Fitting a nanobody to a GreA/GreB family elongation factor

The surface this nanobody covers is mostly helical, a mix of charged and hydrophobic side chains bordered by strands and loops. It belongs to our target, a GreA/GreB family elongation factor from Pseudohongiella sp.

Target sequence: MFLELGVRGEVINGEKIASIYRFISKISDFISGKSSGESMMLDRAELICLLERLQDRYVLDAHPPGRWVRIGAQVALKDILDSSELDLEVTLPDNSDPSCGKISVLSPLGAALFGRQEGDIFIVSLGNRLNKFRIMSIDRQS

Starting nanobody: EVQLVESGGGVVQPGGSLRLSCVASRIPFSLSLFAWYRQTPGNQRDWLATITMRGRTYYADSVKGRFTVSRDNAKNTVYLQMNSLRPEDTALYYCRDVFGDYWGQGTLVTVSS

Co-folded model of the target and the binder:
Amino acid sequence: MFLELGVRGEVINGEKIASIYRFISKISDFISGKSSGESMMLDRAELICLLERLQDRYVLDAHPPGRWVRIGAQVALKDILDSSELDLEVTLPDNSDPSCGKISVLSPLGAALFGRQEGDIFIVSLGNRLNKFRIMSIDRQS
Amino acid sequence: EVQLVESGGGVVQPGGSLRLSCVASRIPFSLSLFAWYRQTPGNQRDWLATITMRGRTYYADSVKGRFTVSRDNAKNTVYLQMNSLRPEDTALYYCRDVFGDYWGQGTLVTVSS
């Protein structure tokens, strides 16, 4: 397991820290009105929620002591209703590829996952349906 | 079960003020981010204001300077102070726990002479 970030912008879970900081700045600018015309899947309150969690984790280094869903995390989910399982990687938008299980942190599911811990149960609206998932593991090899 | 209950709505004249309350139960309130929305018939809910876990506030341009969101963690309550009310502020007002995606039932505000 890779436990520590380098001070020179070294890679975190396959993502450069500099790219994460640029992403945080872009979202902050959009929320403050410094940029406009962008199409977002998340509404304003959802973006603000994501921004605060990104800032907590990456700028303030305020995170729980266990494993949590970071940018680049490999996450195993279980649907509470039908027990089906889903393996995903949460990425920055530019690195997303849903056909390969790489979902953007700006997607409804990605934003709902970011910053959560193993064992967490959460609700997310996907395709006009409410879904309830449990996080079974984060960055584990089976 | 998580519940959000709004109150404080009513009928008020233009230029008047109201304070809405949203009482939350069965959530870790101090760790939650809250937002206020409003909705008129036939339209989508409009975002108005957000207050974060750390107390930072954000406002839609349409209400900035007139509305103030605040929270009291000891009372598990979020407030929306609405001043200088206008007829276009007439709507059903909702509070939301954003990360949990929980909504209240709404409280009706009518601004008319």

Every structure and outcome here is computed, with no measured affinities behind the answers. Numbering runs sequentially along each chain rather than following an antibody scheme. Each candidate is made from, and compared with, the best design so far, called the parent sequence. At the start, the binder's one steady contact is M53, in the binding loop CDR2, against target E52.

How do T50E and T52E together affect the bound state? Prediction: it is strongly destabilised. Neither CDR2 threonine has a steady contact in the parent sequence, and with two glutamates the binder finds no reliable pose. Added negative charge may be unwelcome near target E46 and E52.

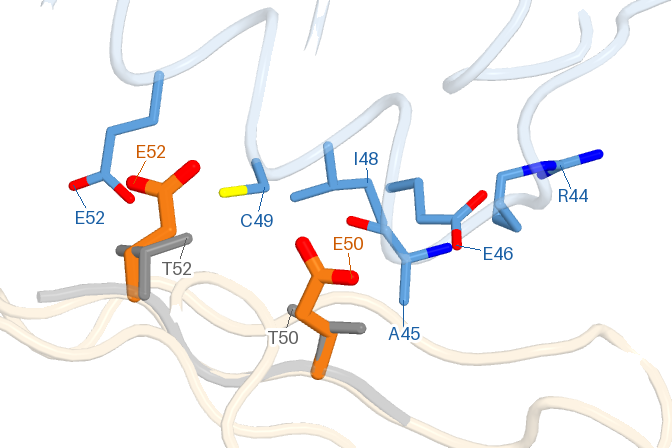
T50E and T52E laid onto the parent pose near target E46, I48 and E52, with old side chains gray, new ones orange and target residues blue. Only one of the repeated predictions is pictured each time, with dashes for its possible hydrogen bonds; the text goes by what most predictions agree on, which may be fewer bonds.

Does R96K improve affinity for the target? Prediction: no, affinity drops sharply. This CDR3 arginine has no steady partner in the parent sequence, yet the lysine candidate cannot be placed with confidence. The charge is preserved, and the contacts do not explain the loss.

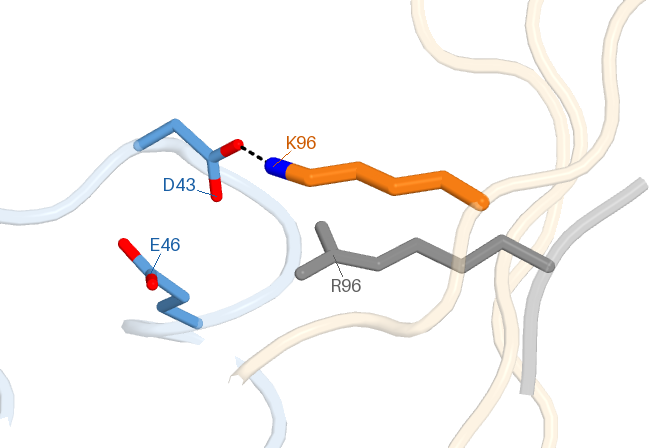
R96K with target D43 and E46.

Does V98M make the nanobody a weaker binder? Prediction: yes, weaker. In CDR3, methionine reaches target A45, E46 and C49, where valine had no steady contact. The pose shifts, bringing binder Y37 onto target A45 and taking binder M53 off target E52. New contacts need not mean a better fit.

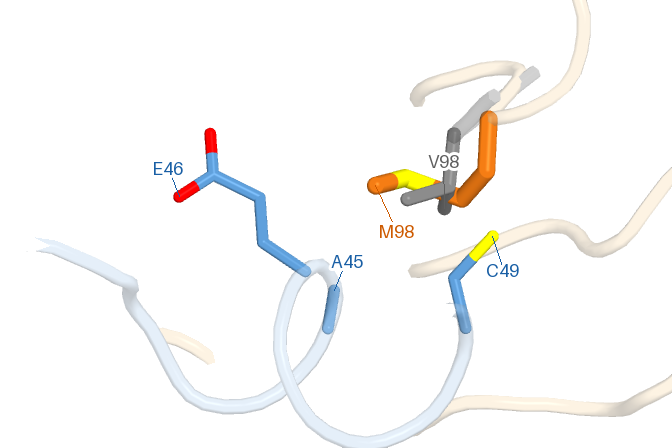
V98M with target A45, E46 and C49.

Would L33F with R96Y tighten or loosen the grip? Prediction: loosen it. Neither original residue has a steady contact. The binder adopts a different pose, with F33 in CDR1 against target F30, L42, E46 and L50, while its Y96 finds no lasting partner. Either replacement could be responsible.

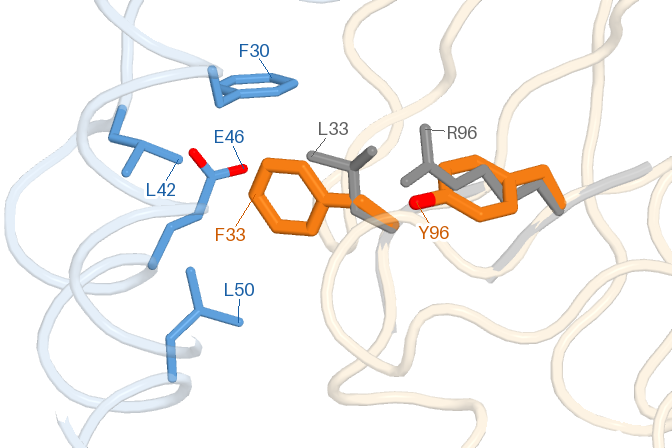
L33F and R96Y with target F30, L42, E46 and L50, the old binder laid onto the new pose.

Does the candidate with L33R and D101N hold on as well as before? Prediction: yes, and even better. Both positions previously lacked steady contacts. Now binder R33 lies against target C49 and R53 and forms salt bridges with E52 and D56, which probably outweigh the like charge of R53. In CDR3, N101 only grazes the target strands around I123.

The pose shifts too: binder Y37 meets target D43 and binder Y102 meets target I123, while binder M53 loses its packing against target E52. The arginine looks the likelier contributor, but the replacements come as a pair, and both enter the parent sequence.

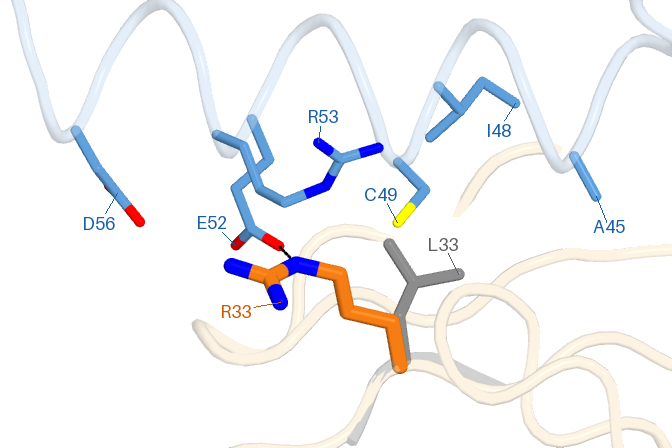
L33R with target C49, E52, R53 and D56.

Do R33K and V98R reduce the binder's hold? Prediction: yes, greatly. No dependable pose remains. Lysine may not reproduce the bridges from binder R33 to target E52 and D56. Meanwhile binder V98, which now rests on target A45, E46 and C49, gives way to a long, charged side chain that may not fit.

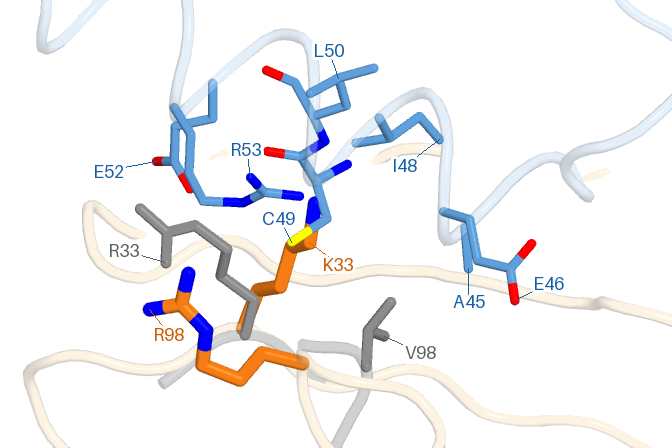
R33K and V98R laid onto the parent pose near target A45, E46, C49, E52 and R53.

What do R33P and V98L do to the bound state? Prediction: they destabilise it severely. Proline still touches target C49 but cannot form the salt bridges, and leucine keeps target A45 and E46 while losing C49. In the shifted pose, binder Y37, T50 and M53 lose their contacts. New ones, including a bridge from binder R56 to target E52, apparently cannot compensate.

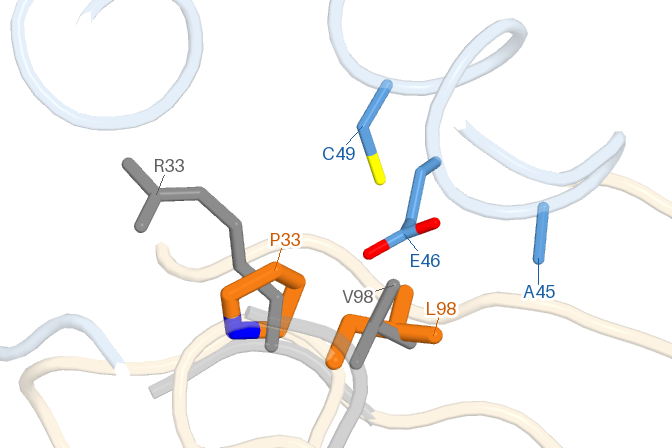
R33P and V98L with target A45, E46 and C49, the old binder laid onto the new pose.

Do Y58T and G100D improve affinity? Prediction: no, affinity drops. In CDR2, Y58 spans target I31 and I48, whereas threonine reaches only I48. In CDR3, D100 trades glycine's faint touch on target I123 for a salt bridge with target R116. The lost hydrophobic contact may cost more than the bridge returns.

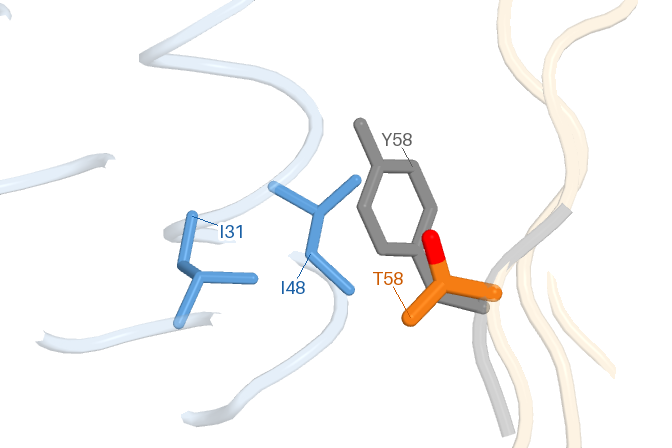
Y58T with target I31 and I48.

Do G100F and Y102F make this a weaker binder? Prediction: yes, much weaker. At these CDR3 positions, F100 only brushes target I123, as glycine did, and F102 rests on it, as tyrosine did. Binder Y37 loses contact with target D43, but the contacts hardly explain so large a drop. Glycine's backbone freedom or tyrosine's hydroxyl may matter.

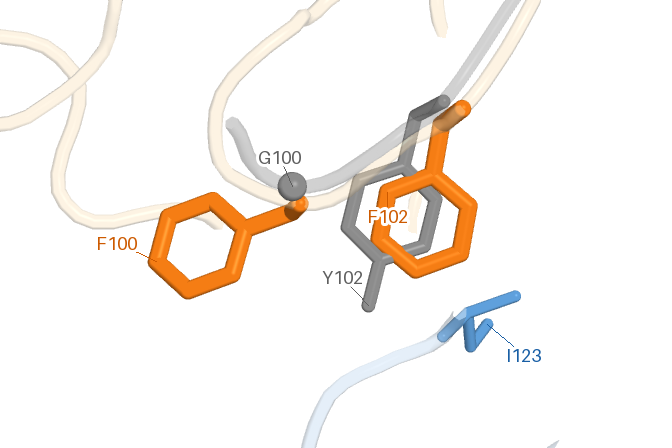
G100F and Y102F with target I123.

Would F99D tighten or loosen the grip? Prediction: tighten it. The CDR3 phenylalanine lies against target C49, R53, A112 and R116. Aspartate gives up that packing, keeps the backbone hydrogen bond to target R116 and gains a salt bridge with target R53, while binder R33 stops pressing against that arginine. A negative charge seems to suit this positive patch better than a ring does. F99D joins the parent sequence.

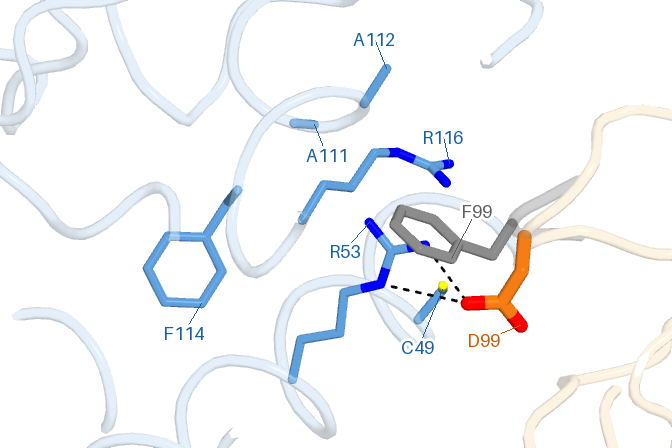
F99D with target C49, R53, A112 and R116.

Does the V98W candidate hold on as well as before? Prediction: no, far less well. Valine sits against target A45, E46 and C49, and with tryptophan the binder has no convincing placement. Taken with V98M, this suggests there is little room for a larger side chain against the helix.

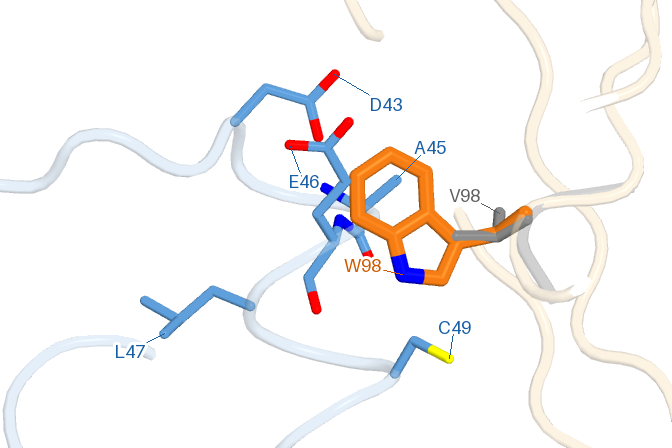
V98W laid onto the parent pose near target A45, E46 and C49.

Do T50S and N101W reduce the hold? Prediction: no, it is about the same. Serine preserves threonine's contact with target I48, and tryptophan extends asparagine's contact with target I123 to S125 and L130. The replacements may each be neutral or may offset one another. Neither is carried forward.

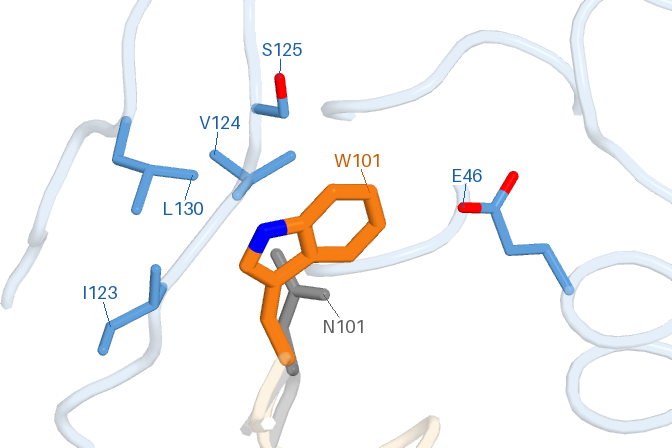
N101W with target I123, S125 and L130.

How does R33N affect the bound state? Prediction: it is destabilised. Asparagine still meets target C49 but loses the salt bridges to E52 and D56. Binder M53 and R54 also lose their backbone hydrogen bonds to target E52. This single replacement suggests that arginine's reach and charge matter, both directly and in helping to seat CDR2.

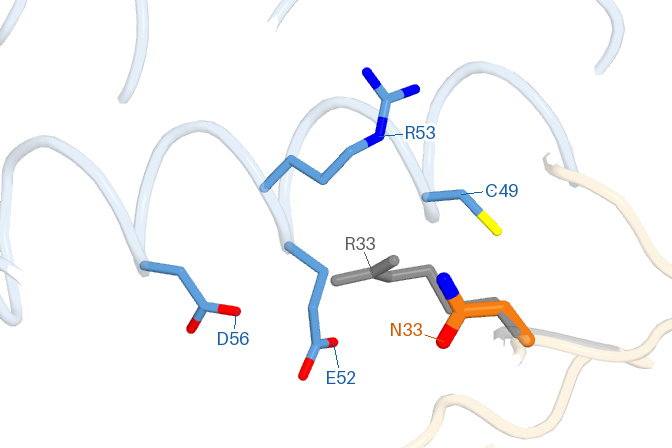
R33N with target C49, E52, R53 and D56.

Does pairing T50I with D99N improve affinity? Prediction: no, it falls steeply. Isoleucine keeps target I48 and adds A45. Asparagine retains the backbone hydrogen bond to target R116 but loses the bridge to R53, and the backbone bonds from binder M53 and R54 to target E52 disappear. Losing the charge is a plausible cause, though the bulkier isoleucine could also disturb CDR2.

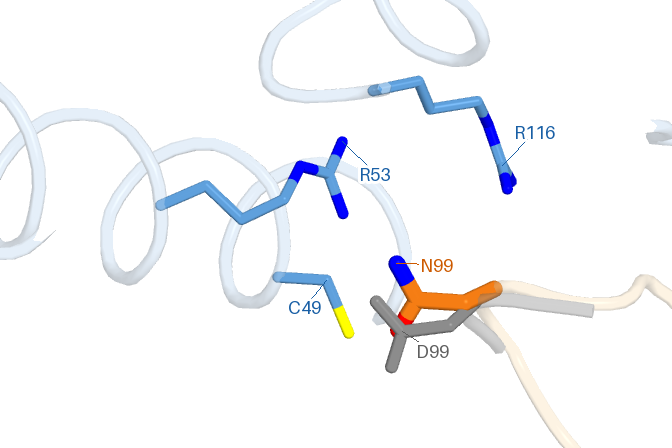
D99N with target C49, R53 and R116.

Does Y58T alone make the binder weaker? Prediction: yes, weaker. Threonine again keeps target I48 and loses I31, and binder R33 loses its packing against target E52. With no accompanying replacement this time, the result supports the idea that the tyrosine ring helps by covering both isoleucines.

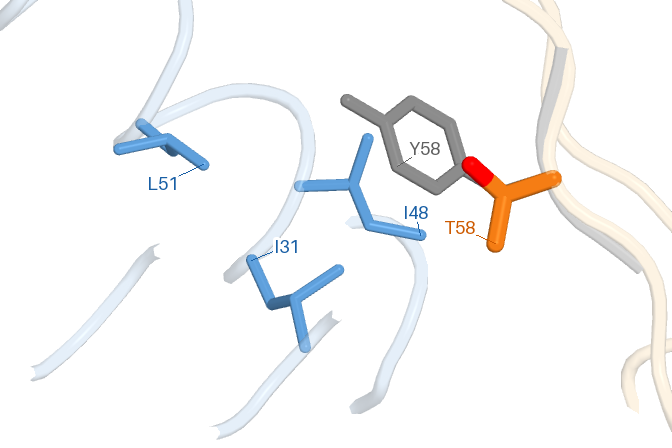
Y58T with target I31, I48 and L51.

The best design overall carries L33R, F99D and D101N. It is predicted to bind far better than the starting nanobody, with a confidently modelled interface.

Final sequence: EVQLVESGGGVVQPGGSLRLSCVASRIPFSLSRFAWYRQTPGNQRDWLATITMRGRTYYADSVKGRFTVSRDNAKNTVYLQMNSLRPEDTALYYCRDVDGNYWGQGTLVTVSS

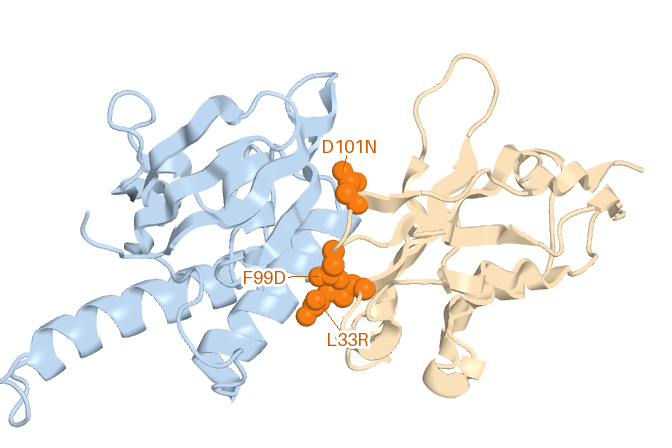
The final complex, with the target pale blue, the binder pale orange and side chains that differ from the start as orange spheres.

So what does this target want? The predictions favor charges matched to their local partners: arginine at binder position 33 for target E52 and D56, and aspartate at binder position 99 for target R53. In the final model, binder R96 also bridges to target D43 and E46, and binder R54 to target D56. Hydrogen bonds join CDR2 residues T52, M53 and R54 to target E52, and framework Y37 to target D43.

Around these polar contacts, the predictions favor side chains of the right size: a compact valine at binder position 98 against the helix, a broad tyrosine at 58 over target I31 and I48, and probably a small threonine or serine at 50. Framework W47 covers target R44 and A45, while binder N101 and Y102 meet target I123, with position 101 apparently tolerant of bulk. The modelled results argue against enlarging binder V98, shrinking Y58, replacing R96 even with lysine, putting glutamates at both 50 and 52, or giving up the salt bridges made by R33 and D99.